Changes to an antibody Fv against a YlxR domain-containing protein

The target, a YlxR domain-containing protein from the Terrabacteria group: MKVKKIPQRTCIGCGEIHNKKEMVRIVRSPEGAVSLDRSGKKPGRGAYVCPNAGCIEKAFQSKSLERALQVKVSPETKEALLAELSHENGQ

The starting Fv, with heavy (HC) and light (LC) chains each numbered sequentially: VH: QVQLVQSGAEVKKPGASVKVSCKASGYTSTNYDVHWVRQAPGQGLEWMGRIFGIFSLIKYAPRLQDRVTMTRDTSTSTVYMELSSLRSEDTAVYYCARWSGILLLRRKSKDYWGQGTTVTVSS VL: DVVMTQSPLSLPVTLGQPASISCKSSQSLRFLDHIYLLNWFQQRPGQSPRRLIYKASTRDSGVPDRFSGSGSGTDFTLKISRVEAEDVGVYYCMQGMYLPLTFGQGTRLEIK

Backbone model:
């Protein structure tokens, strides 16, 4: 009997493959807005990163995030994403 | 007025399992991260893992990942840490703690620690 | 795993005198520009740990100003300008940059 397989994605920070549920999803909405996807269900193109500072730094300091989302990500947007990742749920 | 209250001390035989609870009060949301840290007698602190509030993520220390399970019961604001296949080396005080967001950078909120749960494993 | 090395491991101090504790990490704890993910904890006898310092140098709420943190990269220092009797306990550094989170071995501060 085969066990149901969990979808996997590559971390844009470290480049390693992990289950989607083990990573943070950053999404570009159909309208082009880039935001953090807390539910995993926001519509749009997703990028995945491991939930640690090292992977997050690598993802944001390289073109990996922009390449994965196929959009330019402004410094202001990166700052907002980092602020949200630094706070407990809405503070 | 956040308080973390842990379950009482446990005495176990090698090979058994222990499940420690950590109940939070004073929270208005269940979207907070909880860490588990243990301390063997006379020894330093060892991080065991983290259950994330807002992402439904759990990360374990690699040394323990085959034996530890962390779960959350949002209806009672309680998190659990279960350690199986106990050994004498697992004798320690086990703490739950809430001290930072995903990046451990900041908030003005204080860290909160449970009072600790002594687990003794003796043959 | 990132190894955190504290020195000294035992620190007897005369009341009113300064104390200094070193913490070295096996990898840089620099996050972006000028953020260092290094924390200091105090554990008084018989008590749970308490955070004193985060981001290497920022005192937590309610922490006396005689405690200060400094350092960058891989080298960090906790200083107590004038040791008081209530400062007796064990001090731990902890890195927050990589998983698993790791602590130093601890520095036991005692009044001699």
């Amino acid at each position: 009997m085969k066990v149901k397989k969990i979808p996997q994605r590559t971390c844009i920070g470290c480049g390693e493959i992990h289950n989607k549920k083990e990573m943070v999803r950053i999404v570009r909405s159909p309208e082009g807005a880039v935001s953090l996807d807390r539910s995993g269900k926001k519509p749009g193109r997703g990028a995945y990163v491991c939930p640690n500072a090292g992977c997050i730094e690598k993802a944001f300091q390289s073109k990996s995030l922009e390449r994965a989302l196929q959009v330019k990500v402004s410094p202001e947007t990166k700052e907002a994403l980092l602020a949200e990742l630094s706070h407990e749920n809405g503070q | 007025q956040v308080q973390l209250v842990q379950s009482g001390a446990e005495v176990k035989k090698p090979g058994a399992s222990v499940k420690v609870s950590c109940k939070a009060s004073g929270y208005t949301s269940t979207n907070y991260d909880v860490h588990w840290v243990r301390q063997a007698p006379g020894q330093g602190l060892e991080w065991m893992g983290r259950i994330f509030g807002i992402f439904s993520l759990i990360k374990y220390a690699p040394r323990l990942q085959d034996r530890v399970t962390m779960t959350r019961d949002t209806s009672t604001s309680t998190v659990y840490m279960e350690l199986s296949s106990l050994r004498s080396e697992d004798t320690a005080v086990y703490y739950c703690a809430r001290w930072s967001g995903i990046l451990l950078l900041r908030r003005k909120s204080k860290d909160y620690w449970g009072q600790g749960t002594t687990v003794t494993v003796s043959s | 795993d990132v190894v955190m090395t504290q020195s000294p491991l035992s620190l007897p101090v005369t009341l009113g005198q300064p104390a200094s504790i070193s913490c070295k990490s096996s990898q840089s704890l620099r996050f972006l520009d000028h953020i260092y993910l290094l924390n200091w904890f105090q554990q008084r006898p018989g008590q749970s740990p308490r955070r004193l310092i985060y981001k290497a140098s920022t005192r937590d709420s309610g922490v006396p100003d005689r405690f200060s943190g400094s350092g960058s990269g891989t080298d960090f220092t906790l200083k107590i300008s004038r040791v008081e009797a209530e400062d007796v306990g064990v001090y731990y550094c902890m890195q927050g940059m990589y998983l698993p989170l790791t602590f130093g071995q601890g520095t036991r501060l005692e009044i001699k």

All structures and binding outcomes here were computed, not measured.

1. The first step was HC Ser29→Phe/Asn31→Lys/Ile54→Leu/Arg107→Lys. Only the last two positions had reached the target, grazing its Arg38 and its His87 and Glu88, respectively. The predicted interface became neither stronger nor weaker, and the starting design stayed. HC Leu54 settled against target Arg38 and HC Lys31 brushed target Gln91, while HC Lys107 lost touch, apparently to little net effect.

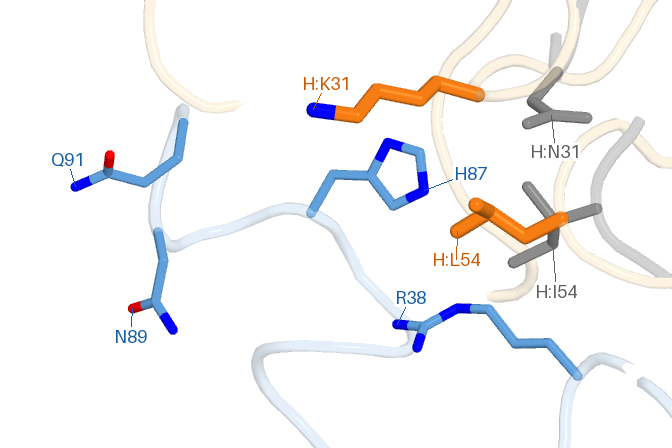
HC Ile54→Leu/Asn31→Lys, with old side chains gray, new ones orange, and target Arg38, His87, Asn89 and Gln91 blue. These views use one predicted model apiece and draw its polar contacts as dashes; the text follows the consensus of the predictions, so the two can differ.

2. Next came HC Ser100→Asp/Gly101→Val and LC Arg30→Asn/Gly96→Ser. HC Gly101 had skimmed target Ser86 and His87, and the LC pair target Glu57 and Ala53. The computed verdict was a loss, and the changes were dropped. HC Asp100 grazed target His87, HC Val101 made no lasting contact, and the LC contacts stayed faint. These differences explained little, though replacing glycines may have strained the loops.

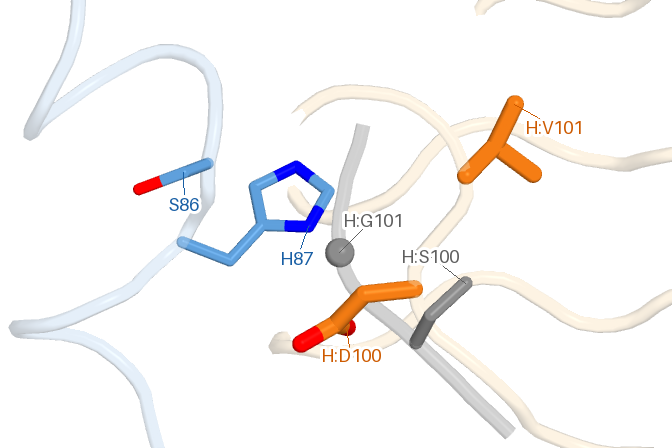
HC Ser100→Asp/Gly101→Val near target Ser86 and His87, with the old binder laid onto the new pose.

3. In HC Asn31→Lys/Phe55→Asn/Leu57→Ile, the outgoing phenylalanine had rested on target Leu36, Arg38 and Leu85, and the leucine on target Met23 and Pro51. Against the best design so far, predicted binding was a wash, and nothing was kept. HC Asn55 met target Ser39, HC Ile57 target Glu22, Met23 and Val24, and HC Lys31 target Asn89. These and other new contacts nearby perhaps offset the lost aromatic ring.

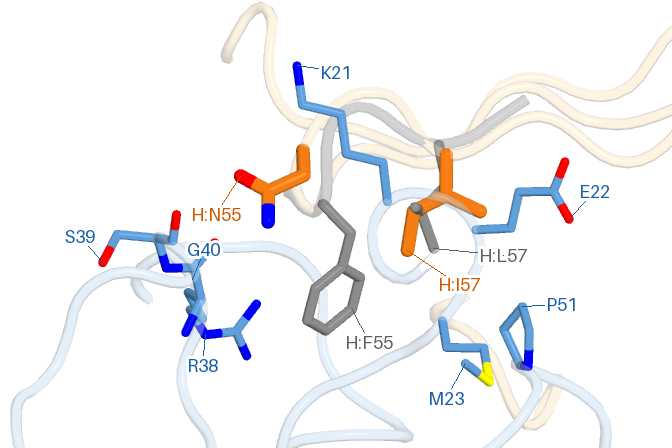
HC Phe55→Asn/Leu57→Ile among target Glu22, Met23, Arg38, Ser39 and Pro51.

4. This step joined HC Arg106→Lys with LC Phe31→Ile/Gly96→Tyr/Leu99→Val. LC Phe31 had lain against target Ala53 and Glu57, and LC Leu99 against target Asn52; the others touched only lightly. The changes sharply reduced predicted affinity and were discarded. The variant could not be placed reliably, so its contacts were unknown. Losing the phenyl ring or crowding a tyrosine into a glycine's space were plausible causes.

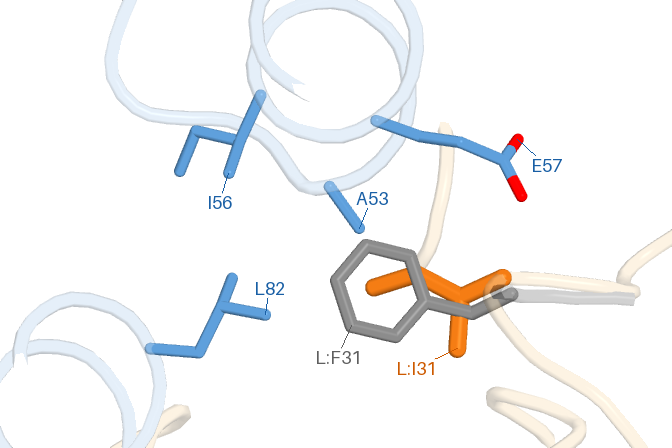
LC Phe31→Ile, laid onto the earlier design's pose, beside target Ala53, Ile56, Glu57 and Leu82.

5. HC Ile54→Leu/Leu57→Ile/Ile102→Leu exchanged isomers. In that order, the old residues had grazed target Arg38, covered target Met23 and Pro51, and pressed on target Pro51 and Leu85. Under these changes the predicted interface became stronger, and they were carried forward. HC Leu54 engaged target Arg38 and Asn89, HC Ile57 lay along target Glu22, Met23 and Val24, and HC Leu102 kept the same partners. Altered branching probably improved the fit, but no change was isolated.

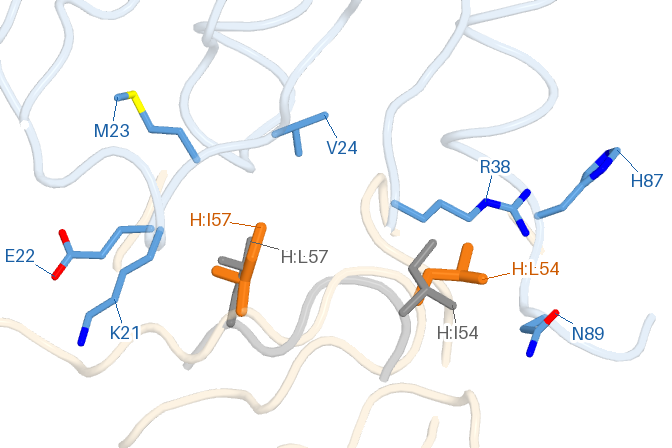
HC Ile54→Leu/Leu57→Ile with target Glu22, Met23, Val24, Arg38 and Asn89.

6. HC Ser29→Ala/Arg106→Asn came with LC Met97→Asn. The HC positions had been marginal, whereas LC Met97 leaned on target Ala53 and formed backbone hydrogen bonds with it and target Gly54. The modelled verdict was a loss, and the step was abandoned. LC Asn97 kept the bonds but not the packing, and a salt bridge from HC Arg98 to target Glu88 disappeared. Either loss could have mattered.

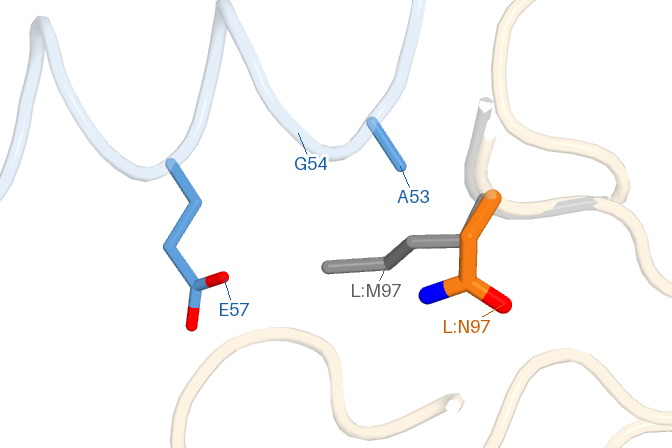
LC Met97→Asn beside target Ala53, Gly54 and Glu57.

7. HC Phe52→Leu/Trp99→Met was paired with LC Tyr98→His. HC Phe52 had sat on target Pro51 and LC Tyr98 on target Gly54. Predicted binding fell below the best design so far, which was retained. HC Leu52 still met the proline, but LC His98 lost contact and LC Met97 lost its hydrogen bond to target Ala53. The larger aromatic side chains may have helped position these loops.

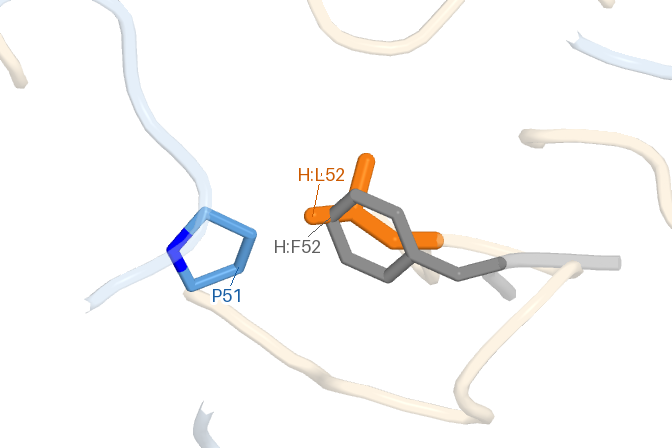
HC Phe52→Leu beside target Pro51.

8. The next changes were HC Gly53→Arg and LC His34→Arg/Tyr36→Asp/Leu99→Asp. Only LC Leu99 had been in steady contact, with target Pro51 and Asn52. The set enhanced predicted affinity and was adopted. LC Arg34 formed a salt bridge with target Glu79 and LC Asp99 stayed on target Asn52, although HC Lys59 lost its bridge to target Glu22. Arginine's long reach to the acidic helix residue was a likely, unisolated contributor.

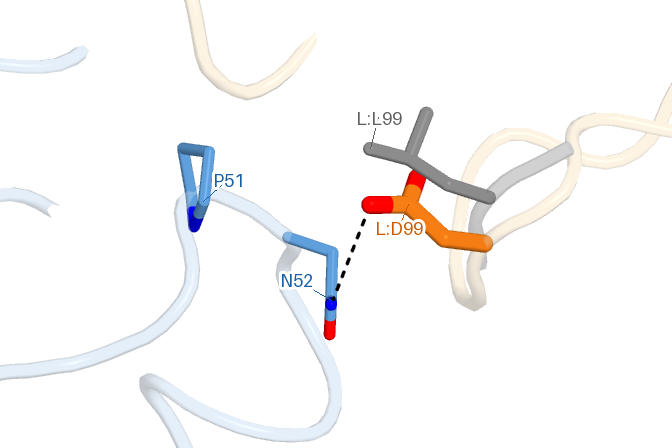
LC Leu99→Asp beside target Pro51 and Asn52.

9. Before HC Phe55→Tyr/Leu102→Ile, the phenylalanine had covered target Leu36, Arg38 and Leu85, and the leucine target Pro51 and Leu85, with a backbone hydrogen bond to the latter. The predicted interface remained about as strong, and neither change was kept. HC Tyr55 met target Val24 and Arg38, and HC Ile102 target Pro51 and Asn52. Similar side chains seemed to trade comparable contacts.

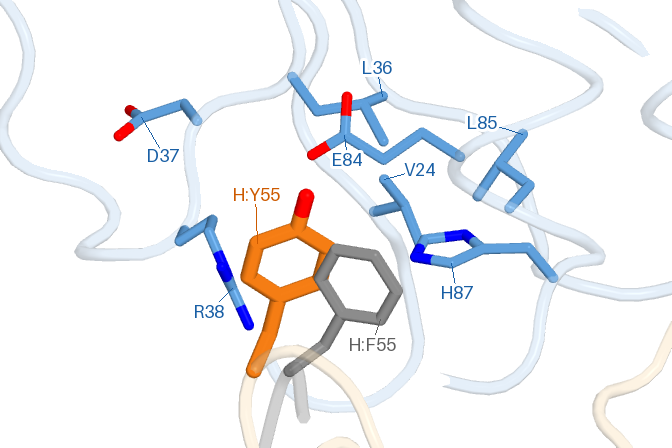
HC Phe55→Tyr among target Val24, Leu36, Arg38 and Leu85.

10. HC Leu104→Pro/Arg106→Leu altered CDR-H3, where the leucine had lacked steady contact and the arginine had skimmed target Ser86. The computed verdict was a gain, and both changes were kept. HC Leu106 rested on target Ala83, and HC Leu103 gained a backbone hydrogen bond to target Ser86. A nonpolar side chain probably suited this face of the helix, while HC Pro104, itself out of contact, may have stiffened the loop.

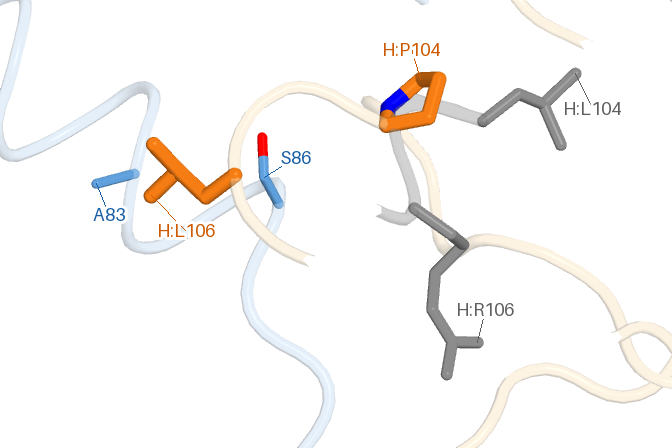
HC Leu104→Pro/Arg106→Leu near target Ala83 and Ser86, with the old binder laid onto the new pose.

11. HC Ile57→Val accompanied LC Phe31→Pro. The isoleucine had lined target Glu22, Met23 and Val24, while the phenylalanine spanned target Ala53, Ile56, Glu57 and Leu82. Against the best design so far, the prediction was a large loss, and the pair was rejected. HC Val57 kept its partners, but LC Pro31 merely brushed target Glu57. The binder shifted, forming new hydrogen bonds but losing others and the bridge to target Glu79. Removing the ring between the helices seemed the likelier cause.

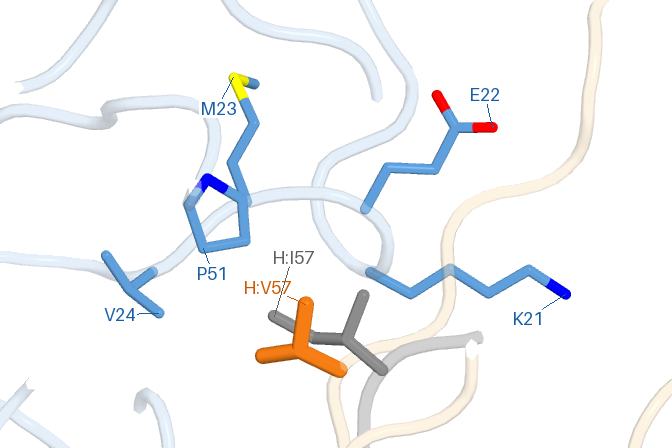
HC Ile57→Val with target Lys21, Glu22, Met23, Val24 and Pro51.

12. HC Ser29→Leu/Lys59→Val was combined with LC Asp99→Gln. HC Lys59 had grazed target Glu22 and Pro51, and LC Asp99 had abutted target Asn52. The changes were neutral for predicted affinity and were not retained. The replacements made the same contacts, suggesting that neither charge was essential.

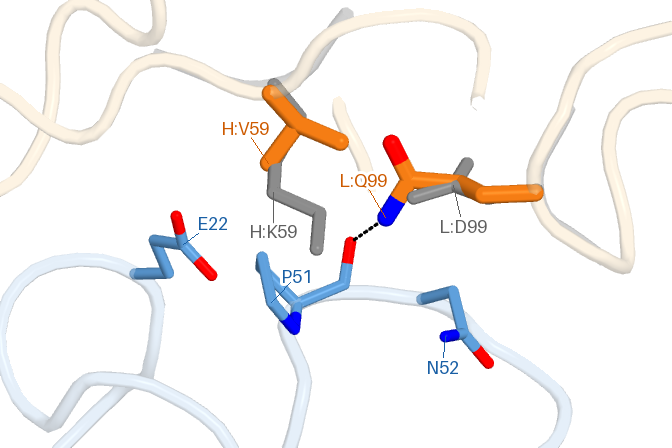
HC Lys59→Val and LC Asp99→Gln near target Glu22, Pro51 and Asn52.

13. HC Leu54→Thr/Lys59→Tyr/Leu103→Tyr came with LC Arg30→His. HC Leu103 had nestled among target Ala53, Leu85 and Ser86, and HC Leu54 against target Arg38; the others were peripheral. The predicted interface became much weaker, and the set was dropped. Neither tyrosine held a contact, the hydrogen bond to target Ser86 vanished, and HC Thr54 scarcely reached target Arg38. Tyrosine may have fitted the leucine's niche poorly, with the other changes adding to the cost.

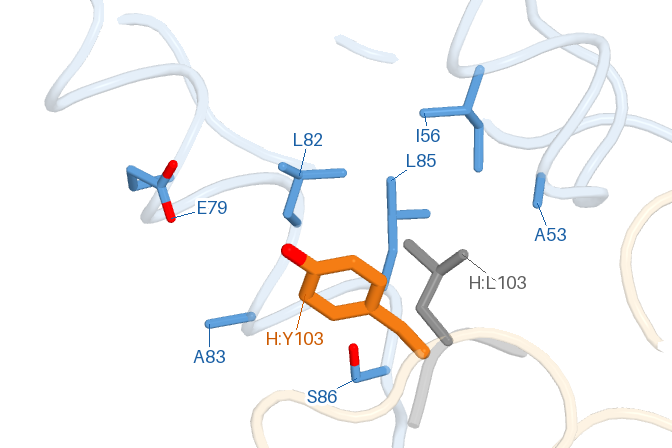
HC Leu103→Tyr among target Ala53, Ile56, Leu82, Leu85 and Ser86.

14. HC Phe52→Val/Leu103→Tyr replaced the ring on target Pro51 and, again, the leucine on target Ala53, Leu85 and Ser86. The modelled verdict was a loss, and neither change was kept. HC Val52 still met the proline. HC Tyr103 reached target Leu85 and Ser86, but without the hydrogen bond, and LC Phe31 lost target Ile56 and Leu82. Tyrosine's bulk was again suspect, though never tested alone.

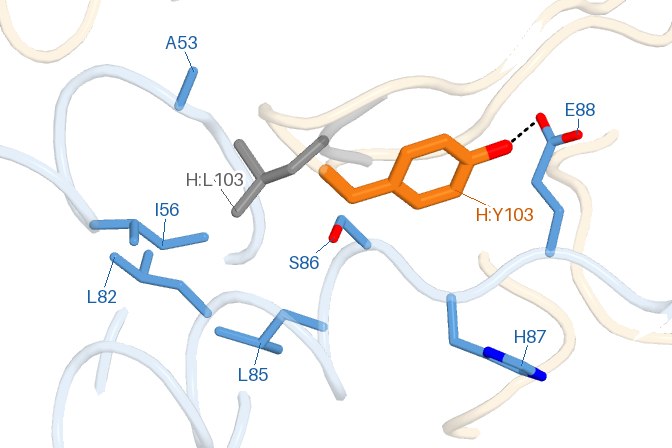
HC Leu103→Tyr with target Ala53, Ile56, Leu82, Leu85, Ser86 and His87.

15. In HC Tyr32→His/Arg50→Pro, the tyrosine had lain against target Glu88 and the arginine had grazed target Pro51. Predicted binding fell relative to the best design so far, which stood. Neither replacement held a contact, HC Leu102 lost target Asn52 and Ile56, and HC Leu103 lost its hydrogen bond. Proline may have distorted the support for neighbouring CDR-H3.

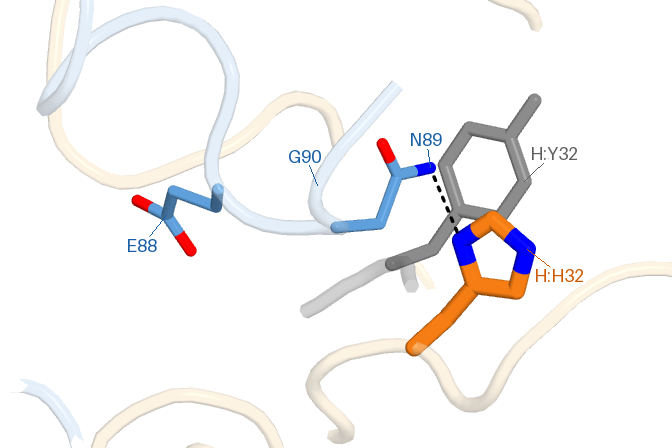
HC Tyr32→His beside target Glu88, Asn89 and Gly90.

The best design overall combined steps 5, 8 and 10: HC Gly53→Arg/Ile54→Leu/Leu57→Ile/Ile102→Leu/Leu104→Pro/Arg106→Leu and LC His34→Arg/Tyr36→Asp/Leu99→Asp. It was predicted to bind far better than the start, with a confidently modelled interface.

Its sequence: VH: QVQLVQSGAEVKKPGASVKVSCKASGYTSTNYDVHWVRQAPGQGLEWMGRIFRLFSIIKYAPRLQDRVTMTRDTSTSTVYMELSSLRSEDTAVYYCARWSGLLPLLRKSKDYWGQGTTVTVSS VL: DVVMTQSPLSLPVTLGQPASISCKSSQSLRFLDRIDLLNWFQQRPGQSPRRLIYKASTRDSGVPDRFSGSGSGTDFTLKISRVEAEDVGVYYCMQGMYDPLTFGQGTRLEIK

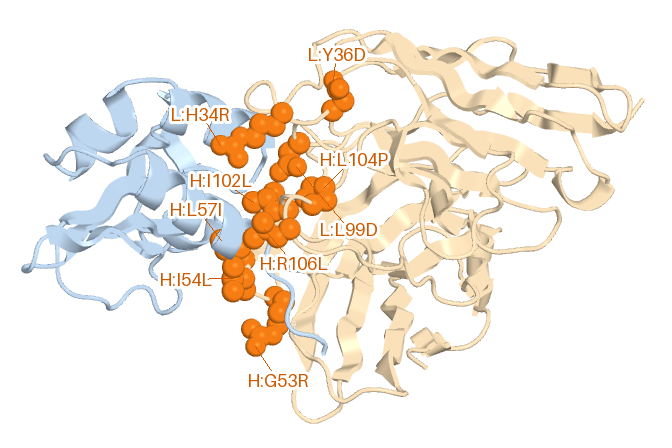
The final complex, with the target pale blue, the binder pale orange, and side chains differing from the start as orange spheres.

The predictions favored nonpolar coverage of the target's helices: an aromatic ring at LC 31 against target Ile56 and Leu82, and aliphatic side chains at HC 102, 103, 105 and 106 against target Pro51, Ala53, Leu82, Ala83 and Leu85. In CDR-H2, they favored aromatics at HC 52 and 55 and branched aliphatics at HC 54 and 57, covering target Pro51, Arg38 and Glu22 to Val24, although HC 55 tolerated variation. The preferred polar contacts were a salt bridge from LC Arg34 to target Glu79 and backbone hydrogen bonds from LC Met97 to target Ala53 and Gly54 and from HC Leu103 to target Ser86.

Because changes always came in groups, the cautions remained inferences. The predictions argued most against removing the ring at LC 31 or placing tyrosine at HC 103, and more tentatively against replacing HC Gly101 or LC Gly96, shrinking HC Phe52, making LC 97 polar, or putting proline at HC 50.